Changes to a nanobody designed against cytidine deaminase

The target was cytidine deaminase from Actinomycetes, possibly a single domain of it: MESGFPAAEGFPGAAAMLLADDTVLVGTAPEVLNAGVELCHETEPFCAAYRMGQRLVASICLARHPDGRYLVLNPCGVCRERLAIQGPGVMVAVAHPDDPTTPTWKRLKDVHLDYWVTPAE

The starting nanobody, numbered sequentially rather than by an antibody scheme, was: QVQLQESGGGLVQPGGSLRLSCAASGRISSIIIMSWFRQAPGKEREFVAVALSDDGYTFYADSVQGRFTVSRDDAKNTVYLQMNSLKPEDTAVYYCAILAIDSSYRLRRYWGQGTQVTVSS

Structure prediction before any mutation:
Amino acid sequence: MESGFPAAEGFPGAAAMLLADDTVLVGTAPEVLNAGVELCHETEPFCAAYRMGQRLVASICLARHPDGRYLVLNPCGVCRERLAIQGPGVMVAVAHPDDPTTPTWKRLKDVHLDYWVTPAE
Amino acid sequence: QVQLQESGGGLVQPGGSLRLSCAASGRISSIIIMSWFRQAPGKEREFVAVALSDDGYTFYADSVQGRFTVSRDDAKNTVYLQMNSLKPEDTAVYYCAILAIDSSYRLRRYWGQGTQVTVSS
Repeated sequence: MESGFPAAEGFPGAAAMLLADDTVLVGTAPEVLNAGVELCHETEPFCAAYRMGQRLVASICLARHPDGRYLVLNPCGVCRERLAIQGPGVMVAVAHPDDPTTPTWKRLKDVHLDYWVTPAE
Repeated sequence: QVQLQESGGGLVQPGGSLRLSCAASGRISSIIIMSWFRQAPGKEREFVAVALSDDGYTFYADSVQGRFTVSRDDAKNTVYLQMNSLKPEDTAVYYCAILAIDSSYRLRRYWGQGTQVTVSS
């Protein structure tokens, strides 16, 4: 599930999301003048999945380091919250503890310690 | 290593029914989804149905919604596809697929070899 994304100025990133029907959606964050209006990389594919009426199965966020490597970004709290509506079993990539370029995949519920919504049944 | 074995295909008349089975065996850590795809002659492989492991979520292609039912038996690592009200357009090779995490937390897709379904008078 690895894909290459073009680098942009600074630390550009990208997100990829897998839908239940095996469709892959991608998103990037547009450059803005004011940081207060930045959008996360996952905003675009999340919104697209909603419009398409499909369940997200897996999500990965990557950032391009200035040295050319692509690093796995652990989902931040905002990203984890957005994904929660898709179900506690959504797979999210986190960085391997020994190698930030290698994803390890976990269920969303396993990265939501003491989450405010109790999983159904 | 991991093997998927489909069964239950065959020749059936329009309006008939078939039940496909797919058993997964070998070294399997955690199965996330089990799904069915199909490929008709001269067409690209297309999504048919999916069953997620955690919450019983199922999703179907529009063309089979209401006629096909996917289910799984997690004790046997087996997914089923009940196909009712079959039409000539359903003629295809049906493939089982799983999405699973291995012991290194890598997300992997495995495919079966396919089983032929022919709907013809």

All structures, and all judgments of whether a change strengthened, weakened or preserved binding, were computed rather than measured.

Variant 1. Changing the binder's Asp54 to Asn and Tyr105 to Leu was predicted to impair binding severely relative to the starting design, the initial baseline. Asp54, in CDR2, had formed a salt bridge with the target's Arg107. Tyr105, in CDR3, had rested against the target's Thr104 and made a backbone-to-backbone hydrogen bond with its Trp105. Asparagine removed a charge and leucine an aromatic ring, and either loss could have mattered. The variant could not be placed reliably on the target and was dropped.

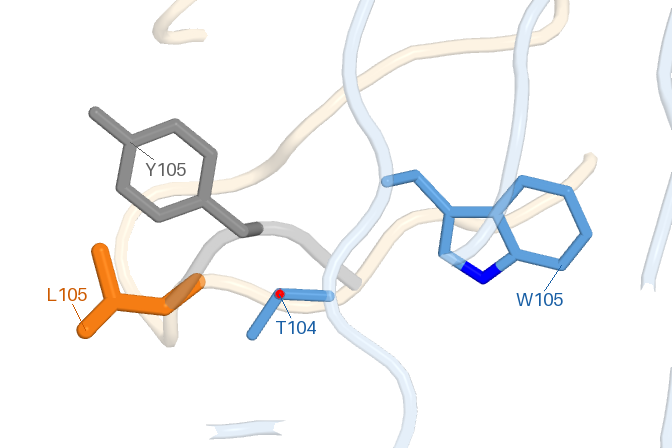
Tyr105 to Leu is laid onto the earlier pose beside the target's Thr104 and Trp105, with the old side chain gray, the new one orange and the target's residues blue. Throughout, dashed lines are the polar contacts of just the one model drawn; only those that persist from model to model count as bonds in the text.

Variant 2. Carrying Asp54 to Gln and Tyr105 to Asn, the binder had weaker predicted binding than the baseline. It also sat differently on the target. Gln54 found no lasting partner, while Asn105 lay against the target's Tyr70 and hydrogen-bonded to the backbone of its Gly68. These new contacts apparently did not make up for the original arrangement, and neither change was kept.

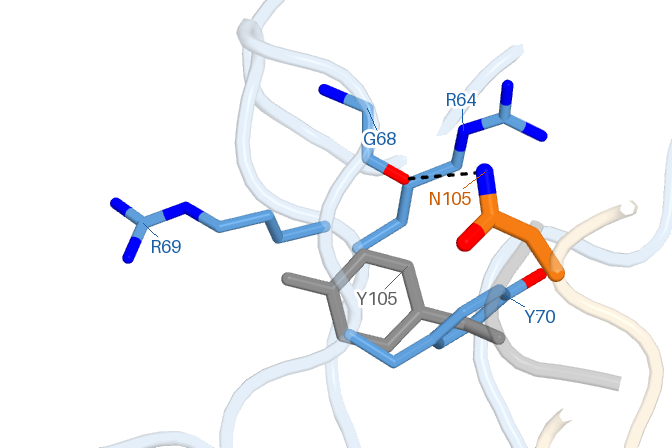
Tyr105 to Asn is shown with the old binder laid onto the new pose, near the target's Arg64, Gly68, Arg69 and Tyr70.

Variant 3. Once Phe59 was changed to Tyr, the binder was expected to hold the target about as before. This CDR2 ring had leaned on the target's loop residue Gln54, and tyrosine kept that contact while also reaching the target's Asp21. The position seemed to have room for a hydroxyl without profiting from it, so the baseline retained phenylalanine.

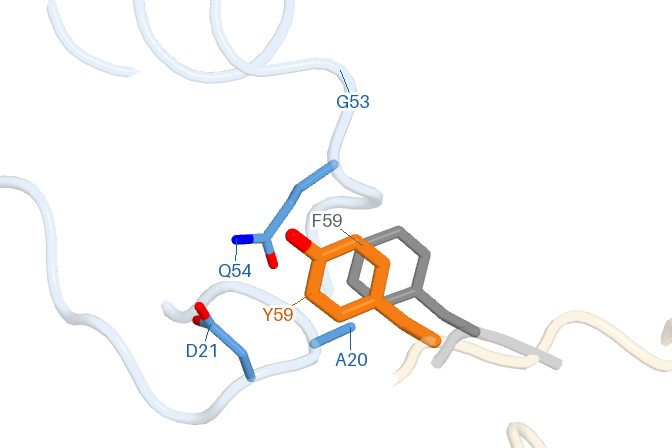
Phe59 to Tyr is shown with the target's Ala20, Asp21, Gly53 and Gln54.

Variant 4. Modelled binding after Asp54 to Glu and Tyr105 to Val was weaker. Glutamate preserved the charge that had paired with the target's Arg107 but carried it one carbon farther out, and valine offered much less surface to the target's Thr104. No dependable pose emerged to show which mattered more. The baseline stood.

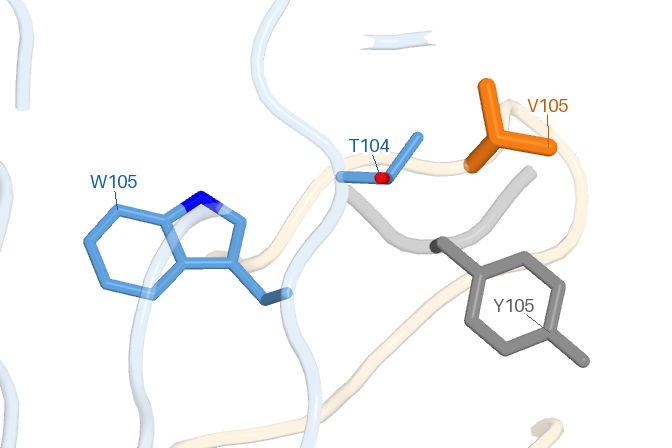
Tyr105 to Val is laid onto the earlier pose beside the target's Thr104 and Trp105.

Variant 5. The variant with Tyr57 to Gln and Leu107 to Val showed far poorer predicted binding. Tyr57, in CDR2, had lain against the target's Arg55, and Leu107, in CDR3, against the target's Trp105. Aromatic rings make good partners for arginine, and leucine reaches farther than valine, so both changes plausibly stripped away useful packing. The complex was too uncertain to separate their effects, and both were discarded.

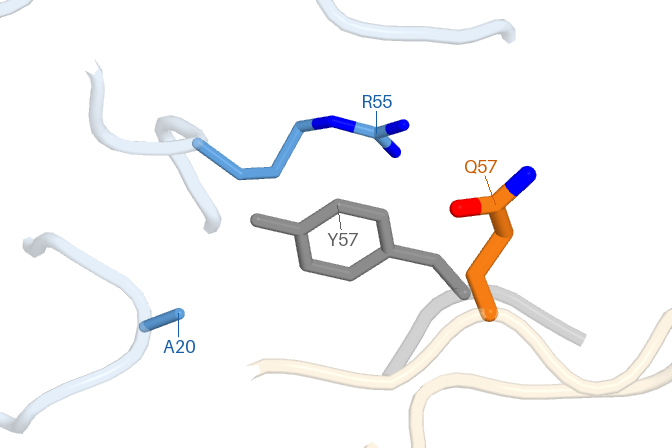
Tyr57 to Gln is laid onto the earlier pose near the target's Ala20 and Arg55.

Variant 6. Changing Ser53 to Asp and Leu99 to Met appeared, in the prediction, to impair binding greatly. Ser53, in CDR2, had only grazed the target's Arg107, whereas Leu99, in CDR3, had nestled against the target's strand residue Leu18. The new aspartate made three acidic residues in a row, and methionine replaced a branched side chain with a more flexible one. Either might have unsettled the fit, but no trustworthy pose showed how. The pair was rejected.

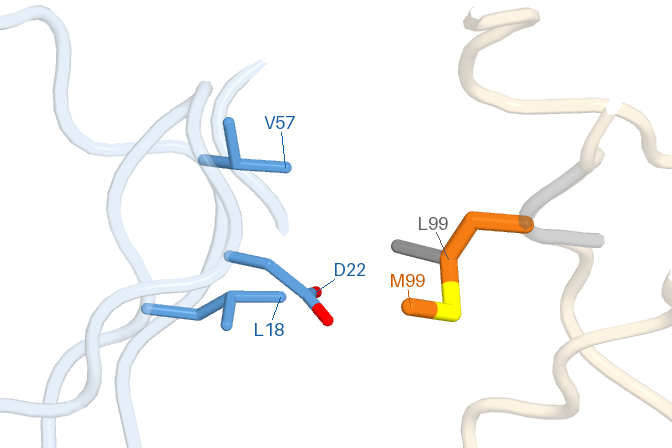
Leu99 to Met is laid onto the earlier pose near the target's Leu18, Asp22 and Val57.

Variant 7. Carrying Tyr105 to Val alone, the binder fell far below the baseline in computed binding. It had no well-defined placement, and tyrosine stayed. Valine could in principle have made the same backbone hydrogen bond to the target's Trp105, so the loss suggested that the ring's packing on the target's Thr104 helped hold this stretch of CDR3 in position. That reading also fitted the earlier leucine and asparagine variants, which lacked the ring too.

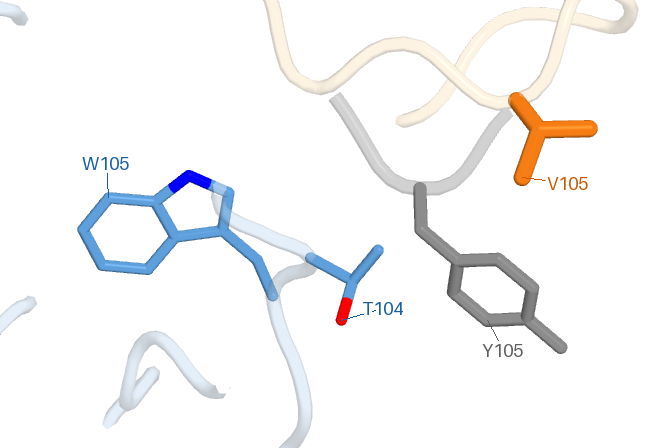
Tyr105 to Val, as a single change, is laid onto the earlier pose beside the target's Thr104 and Trp105.

Variant 8. Once Ser104 was changed to Phe and Arg109 to Lys, both in CDR3, the binder was predicted to hold the target more loosely. Ser104 had made no persistent contact, but Arg109 had formed a salt bridge with the target's Asp22. Lysine kept the charge without arginine's ability to grip a carboxylate through two nitrogens, and phenylalanine added hydrophobic bulk. With no reliable pose, the cause remained open, and neither change was carried forward.

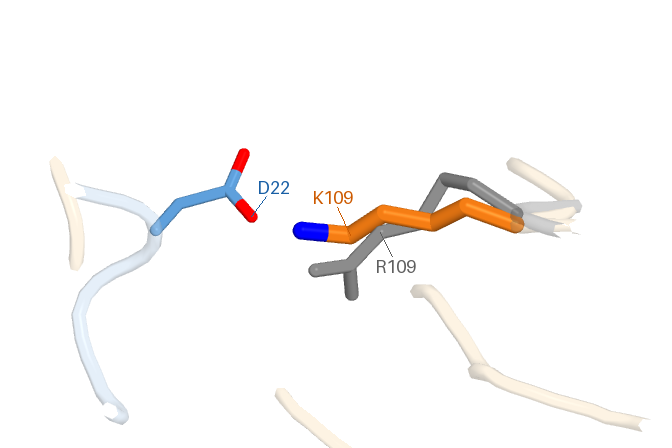
Arg109 to Lys is laid onto the earlier pose beside the target's Asp22.

Variant 9. Predicted binding after Ser53 to Trp and Ser104 to Asp was stronger. The direct contacts did little to explain this: Trp53 had no steady partner, where serine had brushed the target's Arg107, and Asp104 only skimmed the target's Thr104. Elsewhere, the binder's Tyr57 gained a hydrogen bond to the backbone of the target's Arg55, so the benefit may have come indirectly through the shape of the loops. Both changes entered the new baseline.

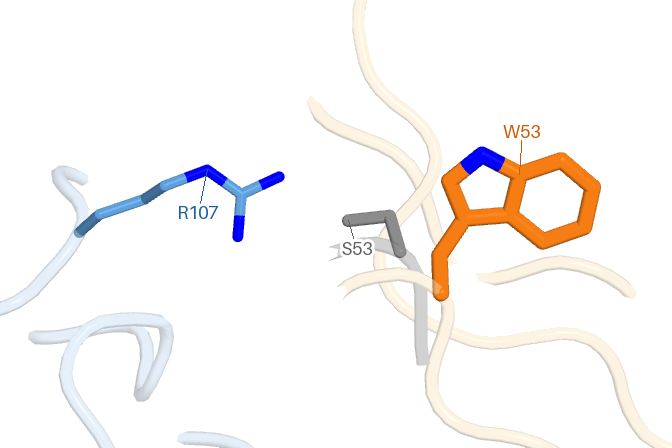
Ser53 to Trp is shown with the target's Arg107.

Variant 10. The variant with Trp53 to Ala and Asp54 to Ser showed much poorer modelled binding. It could not be positioned with confidence. Alanine removed a large ring that might have supported CDR2, and serine could not sustain the salt bridge to the target's Arg107. Every variant lacking Asp54 had now done worse, but each had carried a second change, so the aspartate's own contribution was unproven. The baseline was retained.

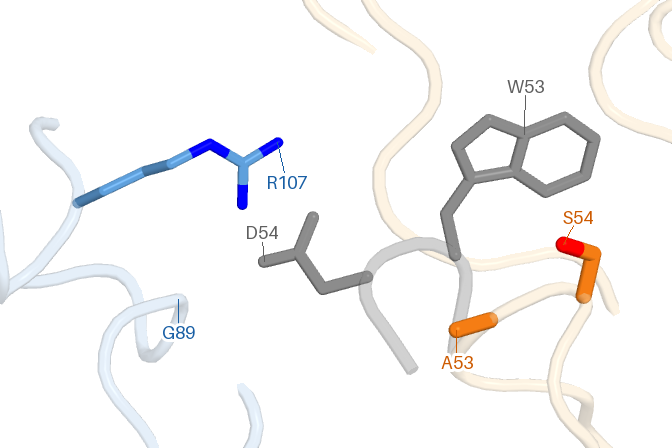
Trp53 to Ala and Asp54 to Ser are laid onto the earlier pose near the target's Gly89 and Arg107.

Variant 11. Changing Leu52 to Tyr, in CDR2, was predicted to improve binding. Leucine had packed only against the target's Arg55. Tyrosine spread across the target's Ala20, Arg55 and Val57 and hydrogen-bonded to the backbone of its Arg55 and Leu56. The binder's Phe47 and Phe59 also settled against that alanine. A broad ring with a polar tip apparently suited this mix of nonpolar surface and accessible backbone, enough to outweigh losing the binder's Tyr57 hydrogen bond and the salt bridge from its Asp54 to the target's Arg107. This variant became the baseline.

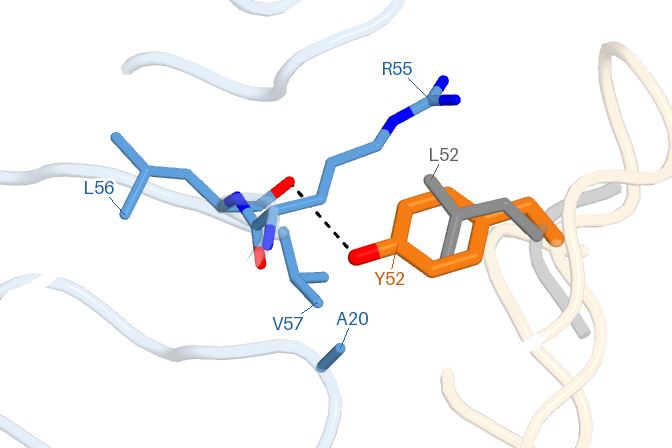
Leu52 to Tyr is shown with the target's Ala20, Arg55, Leu56 and Val57.

Variant 12. Carrying Ser30 to Glu and Ile101 to Leu, the binder surpassed the baseline in computed binding. Ser30, in CDR1, had lacked a stable contact, whereas glutamate had the length and charge to form a salt bridge with the target's Arg107. Leu101, in CDR3, packed against the target's Met91 and Trp105, as isoleucine had. The binder's Leu107 now also reached that methionine, and its Tyr52 reached the target's Leu56. Charge pairing and closer packing could both have contributed, and the changes were kept together.

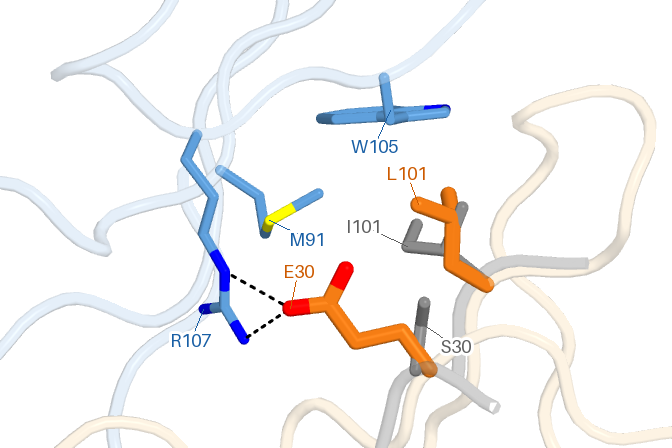
Ser30 to Glu and Ile101 to Leu are shown with the target's Met91, Trp105 and Arg107.

Variant 13. Once Tyr52 was changed to Gln, the binder was expected to bind more loosely. Glutamine hydrogen-bonded to the target's Arg55 but reproduced neither the ring's packing nor its backbone bonds. The binder's Asp54, which in the baseline paired with the target's Arg55, switched to the target's Arg107, and the binder's Tyr57 regained its backbone hydrogen bond. Polarity alone seemed insufficient at position 52, and tyrosine remained.

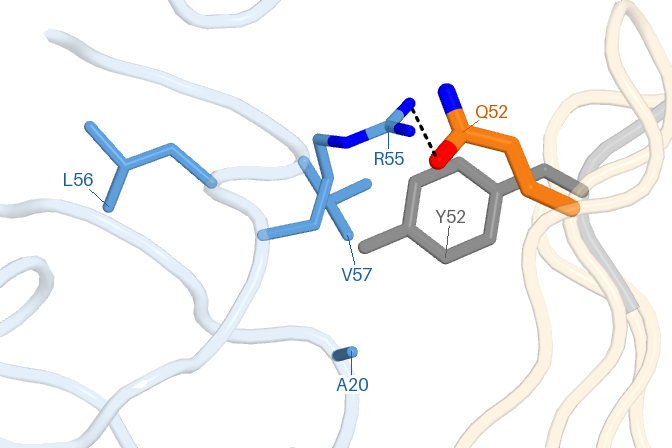
Tyr52 to Gln is shown with the target's Ala20, Arg55, Leu56 and Val57.

Variant 14. Predicted binding after Arg106 to Thr was about the same. This CDR3 arginine had made only glancing contact with the target's Thr102, Pro103 and Trp105, and threonine just brushed the last of these. The position therefore seemed to need neither length nor charge. The binder's Asp54 recovered a salt bridge to the target's Arg107 without evident net benefit, and the baseline was left as it was.

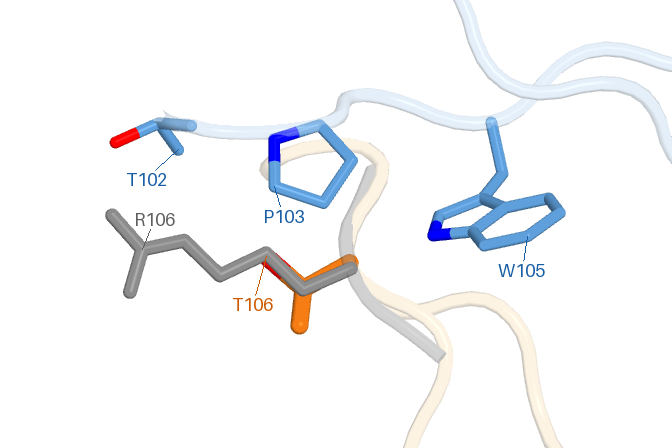
Arg106 to Thr is shown with the target's Thr102, Pro103 and Trp105.

Variant 15. The Leu101 to Tyr variant showed far poorer computed binding. Tyrosine still touched the target's Met91 but lay against its Arg107 instead of its Trp105. The backbone of the binder's Ile31 gained a hydrogen bond to that arginine, while the binder's Tyr52 lost its hold on the target's Leu56 and its Phe59 left the target's Ala20. The ring was probably too large for this site and disturbed the fit as far away as CDR2. Leucine stayed.

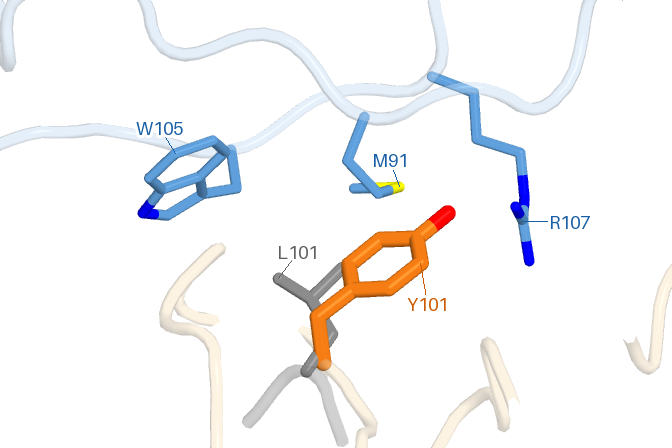
Leu101 to Tyr is shown with the target's Met91, Trp105 and Arg107.

Variant 16. Changing Tyr52 to Leu and Leu101 to Ile, both returns to starting residues, was predicted to impair binding. Leu52 packed only on the target's Arg55, and Ile101 only on its Met91. The binder's Phe47 and Phe59 withdrew from the target's Ala20, and its Asp54 lost the salt bridge to the target's Arg55, although its Tyr57 recovered the backbone hydrogen bond. The result agreed with the single changes at position 52 but could not establish whether leucine was preferable to isoleucine at 101. Neither change was kept.

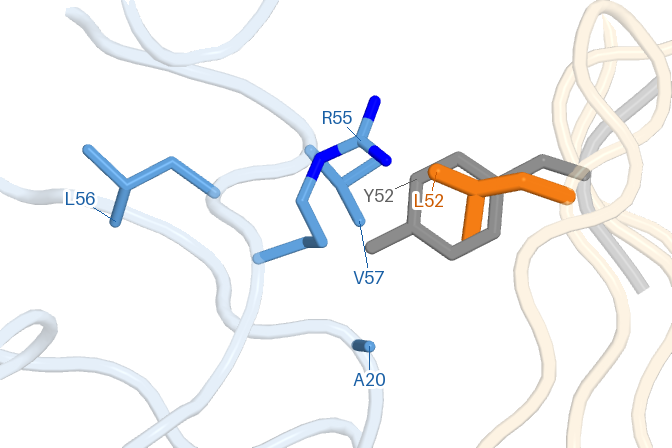
Tyr52 to Leu is shown with the target's Ala20, Arg55, Leu56 and Val57.

The best design overall was variant 12, which combined Ser30 to Glu, Leu52 to Tyr, Ser53 to Trp, Ile101 to Leu and Ser104 to Asp. It had a confidently modelled interface and far better predicted binding than the start. Its sequence was: QVQLQESGGGLVQPGGSLRLSCAASGRISEIIIMSWFRQAPGKEREFVAVAYWDDGYTFYADSVQGRFTVSRDDAKNTVYLQMNSLKPEDTAVYYCAILALDSDYRLRRYWGQGTQVTVSS

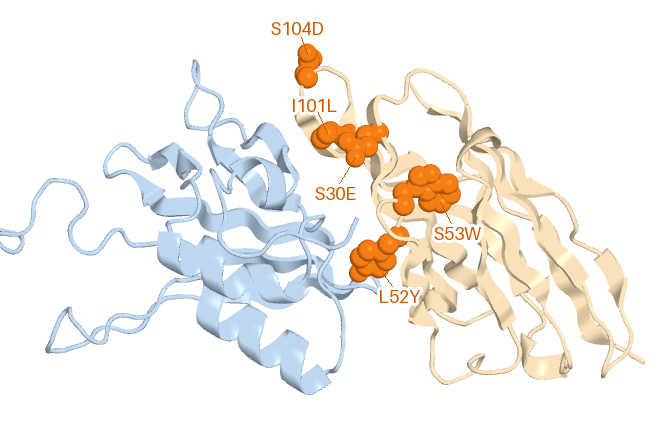
The whole final complex is shown with the target pale blue, the binder pale orange and the side chains that differ from the start as orange spheres.

On the target's loops around Ala20 and Arg55, the predictions favored a binder with aromatic side chains. The clearest case was the binder's Tyr52, which combined broad packing with hydrogen bonds to the target's backbone. The binder's Phe47, Tyr57 and Phe59 completed that cluster, and tyrosine served about equally well at 59.

On the target's strands, the predictions favored aliphatic residues at binder positions 101 and 107, covering the target's Met91 and Trp105, and a tyrosine at binder position 105, resting on the target's Thr104 beside the backbone pairing. The favored design also matched charges, with the binder's Glu30 facing the target's Arg107, its Asp54 and Asp55 facing the target's Arg55, and its Arg109 facing the target's Asp22, although no single change tested these pairs. The binder's Trp53 and Asp104 helped as a pair for unclear reasons, and its position 106 tolerated a smaller, neutral residue.

The predictions argued most directly against giving up the binder's tyrosine at 52 or 105 for a smaller side chain, and against placing a bulky ring at 101, where it cost contacts across the interface.